A binder for this site on the Rab-GAP TBC domain of Xenopus tropicalis TBC1 domain family member 7 faced a mixed chemical problem: covering a largely helical patch of aromatic and aliphatic side chains while accommodating the charged and polar groups beside them. All structures and binding effects described here were computed, and none was measured.

Target sequence: PLPSMYRILVWKVLLGILPHHQESHPMVMEYRREQYQDVYHALQVIHFISEATPKIEVFLYMYHLETGKLSQSQPYPMEPEDDIFLAIASTMEEMVDDDVDCYWLIRNFVNHFDSKFKDSKLQLHKAFEHYLNLEDSRLVAHLKASSALEKLPYDLWFKKCFAGCLSASSLQRVWDKLVSGS

Starting minibinder, 89 residues: GMLPFLFRFIIVKALQIQFAEAMASGGGSPEINAEIRELFRQIQDVLNRAFDVVFDNDDDDPAAQERARELRRELRRAMLQFVDALERR

Computed backbone of the complex, before any changes:
Amino acid sequence: PLPSMYRILVWKVLLGILPHHQESHPMVMEYRREQYQDVYHALQVIHFISEATPKIEVFLYMYHLETGKLSQSQPYPMEPEDDIFLAIASTMEEMVDDDVDCYWLIRNFVNHFDSKFKDSKLQLHKAFEHYLNLEDSRLVAHLKASSALEKLPYDLWFKKCFAGCLSASSLQRVWDKLVSGS
Amino acid sequence: GMLPFLFRFIIVKALQIQFAEAMASGGGSPEINAEIRELFRQIQDVLNRAFDVVFDNDDDDPAAQERARELRRELRRAMLQFVDALERR
């Protein structure tokens, strides 16, 4: 596990926000802040945000603007992947005080894991069936009879990287492993 | 490591659905309902303790492996007792 005081720095390096060598960190973060400010200002100019707009919604609109998905419809058309973004954003905001760091971490975390769970889905399904076959037969029979396993939102959990499913401290340790690639 | 823990997390979440449905239904005696609440609390406690062992120790540590095996046995026992109590309710 990572020491908590260095977690954010390590995540910034592993997610590609910062380079490995420390001498360039201040210059790189200045460029990151300038880009953040440019996107934020653009949203202000087109009247998408105000001081009353909740921070995680501001981050969502910034992300949509940068990815070419910003809609002009009213009310704003929310898609299922937006709920995923907001869950990750809400969790990251609890962990990270600086808004610039927070947005870049959310953005790079979402981009990094967007495609990886599609590739892992079959492997995870096979692993689940393996462990289920090894579990106590009475427990398995009960779970199948109740259909409780069929009600679970597996895709949502994996796509949200368990945001909202675990305590904040537990989730930090899970995310440490995900970001490191283990 | 992580995959065996994830499997057990999923099973506990399925039992949590059943727990919530049972408590919302208004059936059962106060005594059986109290037993079910305590058994589910024990399930959550053991899962949390297993989480700490898995994520705070090296996969290669024999003491951590033995601790994890003990916690998995404890979790299974609590889950079966919980299922039995639900069926008696």
């Amino acid at each position: 596990p990572l020491p908590s005081m260095y977690r954010i720095l390590v995540w910034k390096v592993l997610l590609g926000i910062l380079p490995h060598h420390q001498e360039s960190h201040p210059m790189v973060m200045e460029y990151r802040r300038e880009q953040y400010q440019d996107v934020y200002h653009a949203l202000q100019v087109i009247h998408f945000i105000s001081e009353a707009t909740p921070k995680i919604e501001v981050f969502l609109y910034m992300y949509h603007l940068e990815t070419g998905k910003l809609s002009q419809s009213q009310p704003y058309p929310m898609e299922p992947e937006d709920d995923i973004f907001l869950a990750i954003a809400s969790t990251m905001e609890e962990m990270v005080d600086d808004d610039v760091d927070c947005y870049w971490l959310i953005r790079n975390f979402v981009n990094h894991f967007d495609s990886k769970f599609k590739d892992s889905k079959l492997q995870l399904h096979k692993a689940f069936e393996h462990y289920l076959n090894l579990e106590d037969s009475r427990l398995v029979a009960h779970l199948k009879a109740s259909s409780a396993l069929e009600k679970l939102p597996y895709d949502l959990w994996f796509k949200k990287c368990f945001a909202g499913c675990l305590s904040a401290s537990s989730l930090q340790r899970v995310w440490d492993k995900l970001v490191s690639g283990s | 490591g992580m995959l065996p823990f994830l499997f057990r997390f999923i099973i506990v979440k399925a039992l949590q659905i059943q727990f919530a449905e049972a408590m919302a239904s208004g059936g059962g005696s106060p005594e059986i309902n109290a037993e079910i609440r305590e058994l589910f609390r024990q399930i959550q406690d053991v899962l949390n303790r297993a989480f700490d062992v898995v994520f705070d120790n090296d996969d290669d540590d024999p003491a951590a492996q033995e601790r994890a095996r003990e916690l998995r046995r404890e979790l299974r026992r609590a889950m079966l007792q919980f299922v039995d109590a639900l069926e008696r309710r």

In the starting model, binder helix 1 lay along the target's aromatic residues, helix 2 met target R173 and V174, and helix 3 covered target L139 and H142. Each step made replacements in the baseline, meaning the best design up to that point.

## Step 1: L6F

Binder L6, in helix 1, rested against target F158 and F162. The L6F variant was predicted to bind probably worse. The new ring kept only F162, and binder F7 and I11 gave up some contacts, suggesting that the added bulk disturbed neighboring packing in this background. Leucine stayed.

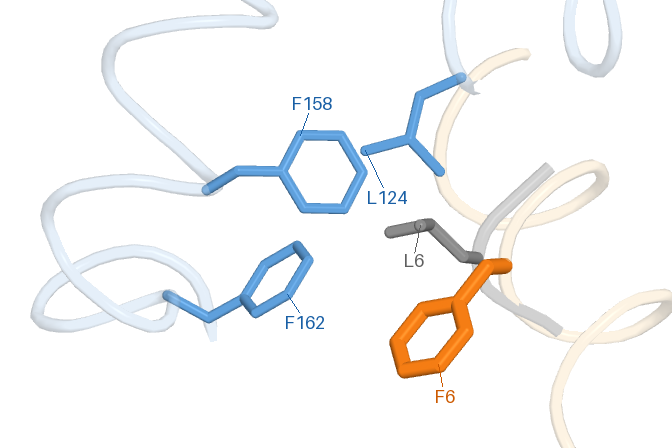
L6F beside target L124, F158 and F162, with the old side chain gray, the new one orange and target residues blue. Only one of the repeated predictions is pictured each time, with dashes for its possible hydrogen bonds; the text goes by what most predictions agree on, which may be fewer bonds.

## Step 2: L3Y+F51W

Binder L3 in helix 1 touched target Y131, while F51 in helix 2 covered target S170, R173 and V174. Predicted recognition in the variant was about equal to the baseline's. Y3 hydrogen-bonded to the backbone of target S182, and W51 met target L166 and hydrogen-bonded to S170. The new bonds may only have paid for the packing surrendered, and neither replacement was kept.

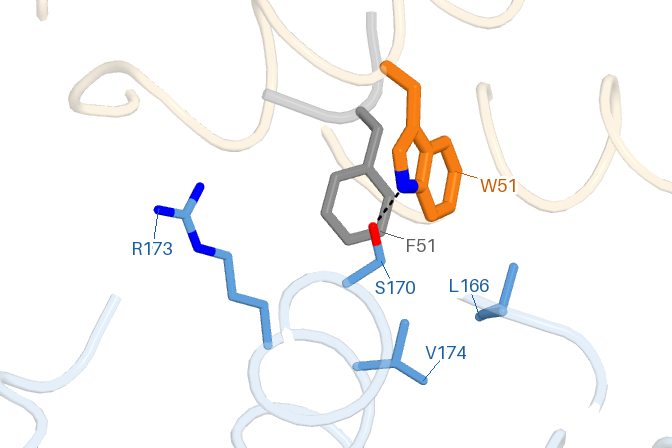
F51W with target L166, S170, R173 and V174.

## Step 3: A14T

Binder A14, in helix 1, touched only target A148. With threonine there, the design was modelled as a tighter binder than the baseline. T14 reached target L143 as well as A148, so its short branched side chain probably filled space that alanine left open. A14T entered the baseline.

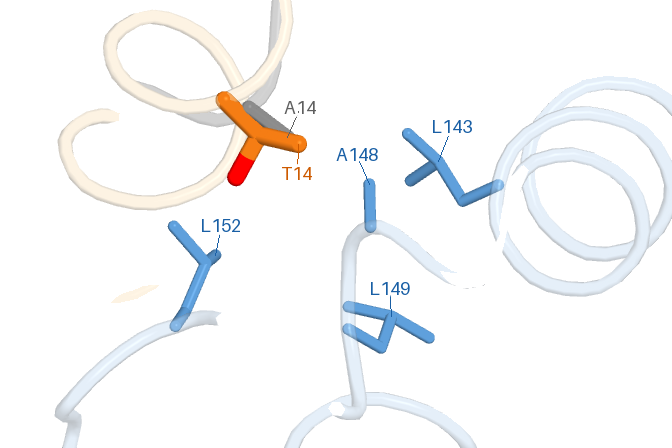
A14T among target L143, A148, L149 and L152.

## Step 4: P4D+F55M

Binder P4 in helix 1 sat against target Y131, and F55 in helix 2 against target R173, V174 and K177. With both replaced, predicted affinity held steady. D4 and M55 retained the same partners, consistent with tolerant positions, although opposing effects could have cancelled. The pair was set aside.

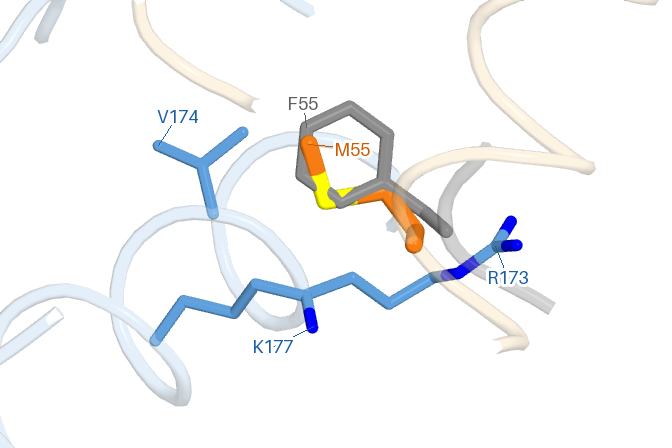
F55M next to target R173, V174 and K177.

## Step 5: D45E

Binder D45, in helix 2, had no lasting contact with the target. D45E roughly matched the baseline in predicted binding. Glutamate preserved the charge and also found no partner, which likely explains the indifference. Aspartate remained.

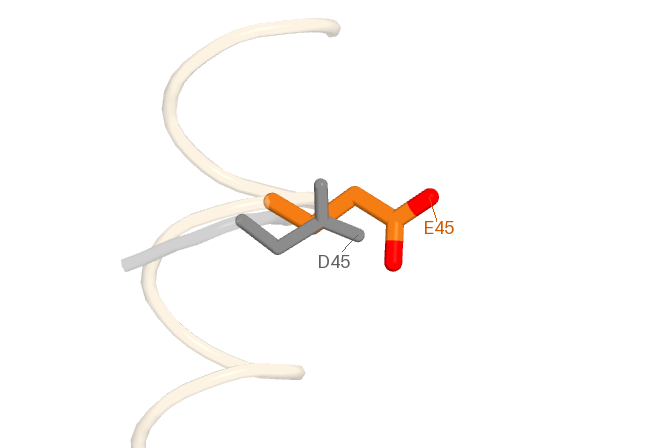
D45E, with no target residue near enough to draw.

## Step 6: M2L

Binder M2, at the start of helix 1, leaned on target K177 and L178. The calculation suggested little change in affinity for M2L. Leucine held only L178, while target Y131 lost binder L3 and P4 but gained a hydrogen bond from binder R8. This looked like an even trade, and methionine stayed.

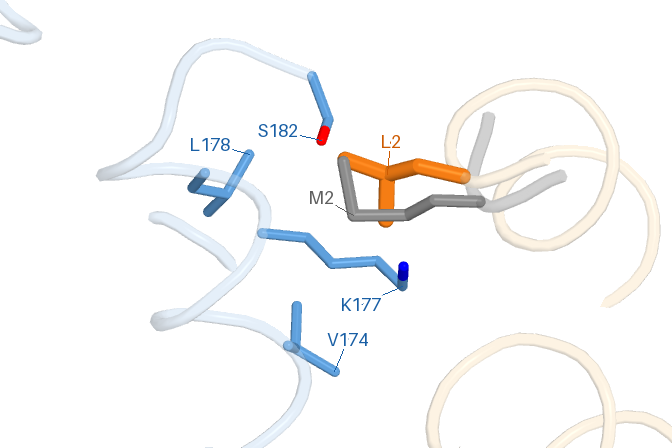
M2L near target V174, K177, L178 and S182.

## Step 7: T14N

Binder T14 lay against target L143 and A148. The T14N variant was predicted to bind slightly worse. Asparagine kept A148 but lost L143, and binder Q18 lost its hydrogen bond to target S146. A polar amide was presumably a poorer neighbor for leucine than threonine's methyl group. T14 was retained.

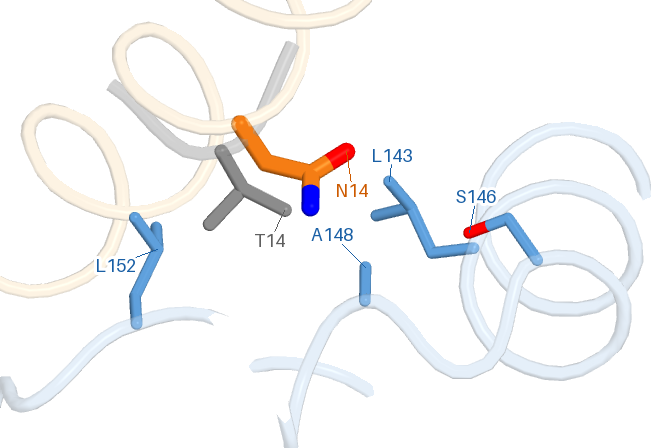
T14N with target L143, S146, A148 and L152.

## Step 8: V83Q

Binder V83, in helix 3, contacted target H142. In the V83Q variant, modelled recognition was poorer than in the baseline. Glutamine touched both target L139 and H142, but binder Q18 lost its packing and hydrogen bond with that histidine. The longer polar side chain may have displaced a useful neighbor, and it was not kept.

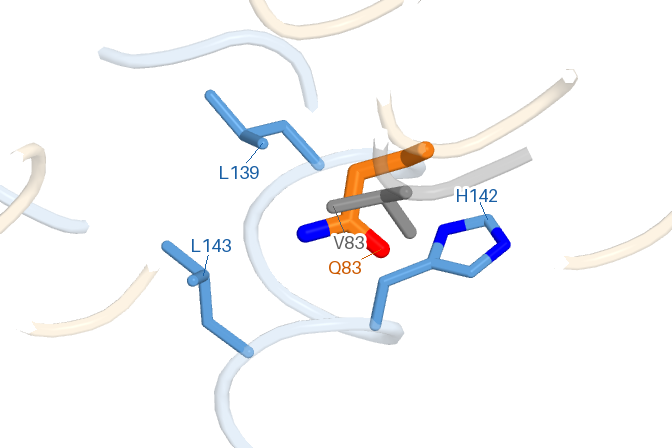
V83Q beside target L139, H142 and L143.

## Step 9: M2V+T14A

Binder M2 touched target K177 and L178, and T14 bridged target L143 and A148. Shortening both gave a far looser binder in the prediction. V2 held only K177, A14 held only L143, and binder L3 and P4 came away from target Y131. Undoing the threonine replacement probably contributed, given step 3, but valine's share was not isolated. The baseline stood.

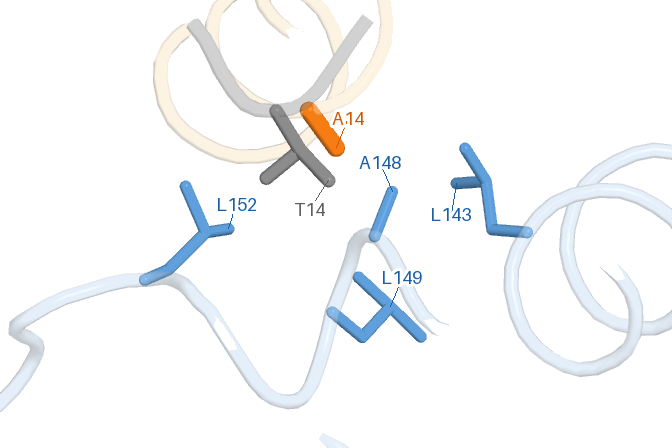
T14A among target L143, A148, L149 and L152.

## Step 10: I10F

Binder I10, in helix 1, nestled among target F128, Y154, W157 and F158. With phenylalanine there, computed affinity fell. The ring exchanged target F128 for F162, while binder F9 lost target F162 and binder I11 lost target F128 and L132. The rigid ring seemingly fitted at its neighbors' expense. Isoleucine stayed.

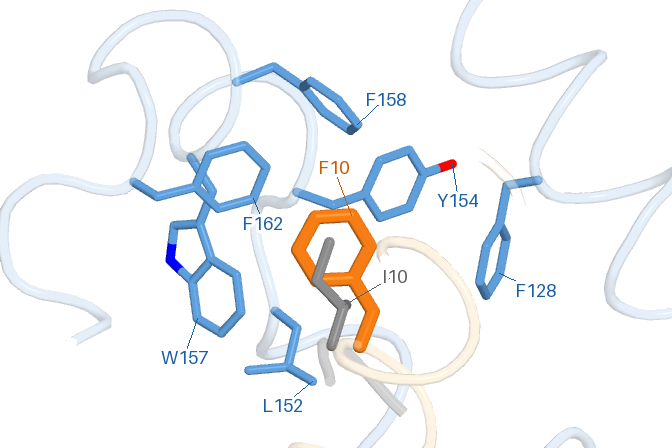
I10F amid target F128, Y154, W157, F158 and F162.

## Step 11: F55L

Binder F55 lay across target R173, V174 and K177. F55L came out about level with the baseline in predicted binding. Leucine kept those partners and added target S170, but binder F51 lost target S170, R173 and V174. An aromatic ring appeared dispensable at position 55, though leucine was not adopted.

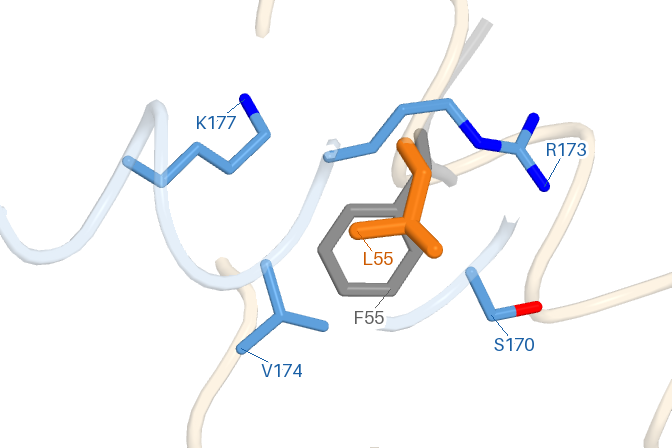
F55L with target S170, R173, V174 and K177.

## Step 12: G1N+L6F

Binder G1, ahead of helix 1, had no stable target contact, and L6 touched only target F162 in this baseline. The calculation indicated an affinity gain for the pair. N1 found no partner, whereas F6 reached target F158, F162 and V174. Both replacements joined the baseline.

Broader hydrophobic packing is a plausible cause, yet L6F alone had probably hurt in step 1. Either N1 or the T14 acquired since then may have let the ring settle differently, so phenylalanine cannot take sole credit.

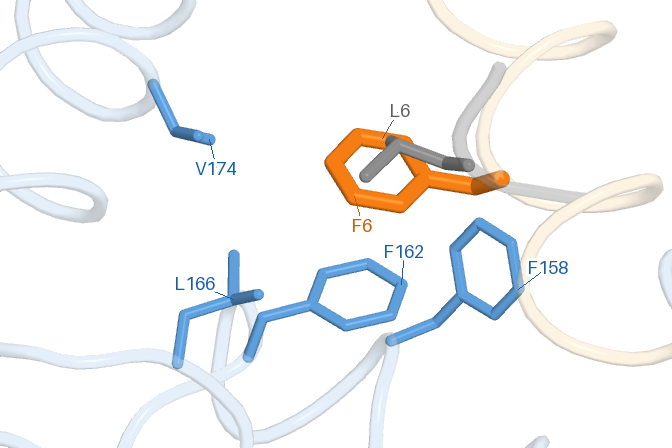
L6F beside target F158, F162, L166 and V174.

## Step 13: F55M

Binder F55 still contacted target R173, V174 and K177. The F55M variant was predicted to bind slightly better. Methionine kept the same partners, while binder M2 gained target V174 and binder F6 gained target L166. Its flexibility may have left room for those neighbors, a benefit not seen in step 4, where position 6 was leucine and P4D came along. F55M was carried forward.

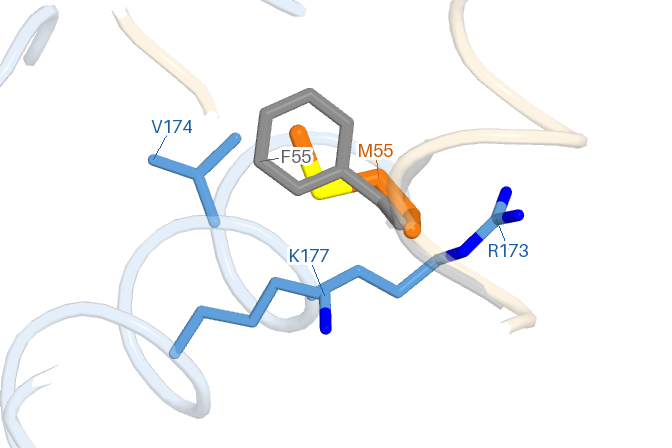
F55M against target R173, V174 and K177.

## Step 14: I10W

Binder I10 now touched target F128, Y154 and W157. With I10W, predicted recognition was about equal to the baseline's. Tryptophan kept these partners, added target L149 and L152, and hydrogen-bonded to the L152 backbone, but binder F7 lost target L124 and A127. The new contacts may have offset a cost of bulk that phenylalanine could not offset in step 10, though the backgrounds differed. I10 remained.

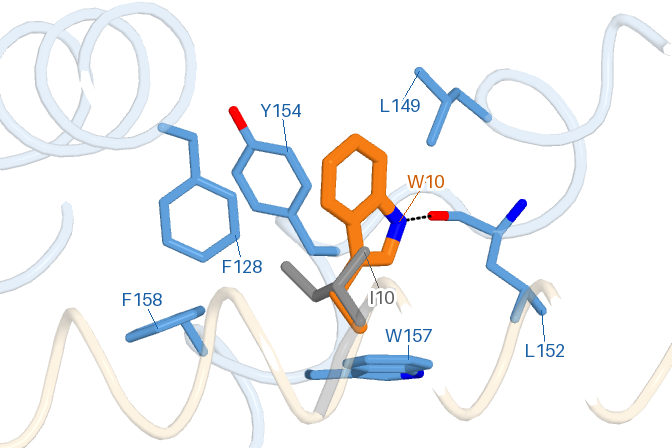
I10W among target F128, L149, L152, Y154, W157 and F158.

## The resulting design

The best design was G1N+L6F+A14T+F55M, predicted to bind far better than the start, with a confidently modelled interface.

Final sequence: NMLPFFFRFIIVKTLQIQFAEAMASGGGSPEINAEIRELFRQIQDVLNRAFDVVMDNDDDDPAAQERARELRRELRRAMLQFVDALERR

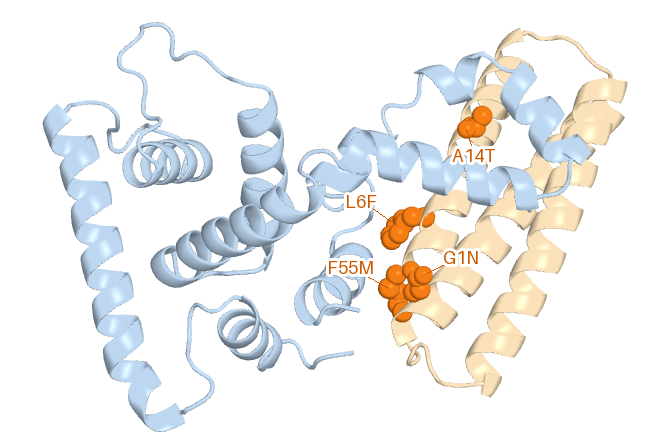
The whole final complex, with the target pale blue, the binder pale orange and side chains differing from the start as orange spheres.

The predictions favored a hydrophobic face on binder helix 1, with F6, F7, F9, I10 and I11 covering the target's aromatic patch. Position 14 gave the clearest lesson: small, branched threonine suited target L143 and A148 better than alanine or asparagine did. Position 10 accepted isoleucine or tryptophan, and phenylalanine at 6 was favored only alongside N1 and T14.

On binder helix 2, the models placed nonpolar residues at 51 and 55 over target V174, with a slight preference for methionine at 55 in the final background. Binder D52 and D56 formed salt bridges with target R173, and binder Q18 hydrogen-bonded to target H142 and S146, although these positions were never varied.

The predictions argued against phenylalanine at binder position 10, glutamine in place of the compact valine at 83, and shortening positions 2 and 14 together. Each also cost other binder residues their contacts, so the models favored side chains that filled their own space while leaving their neighbors well seated.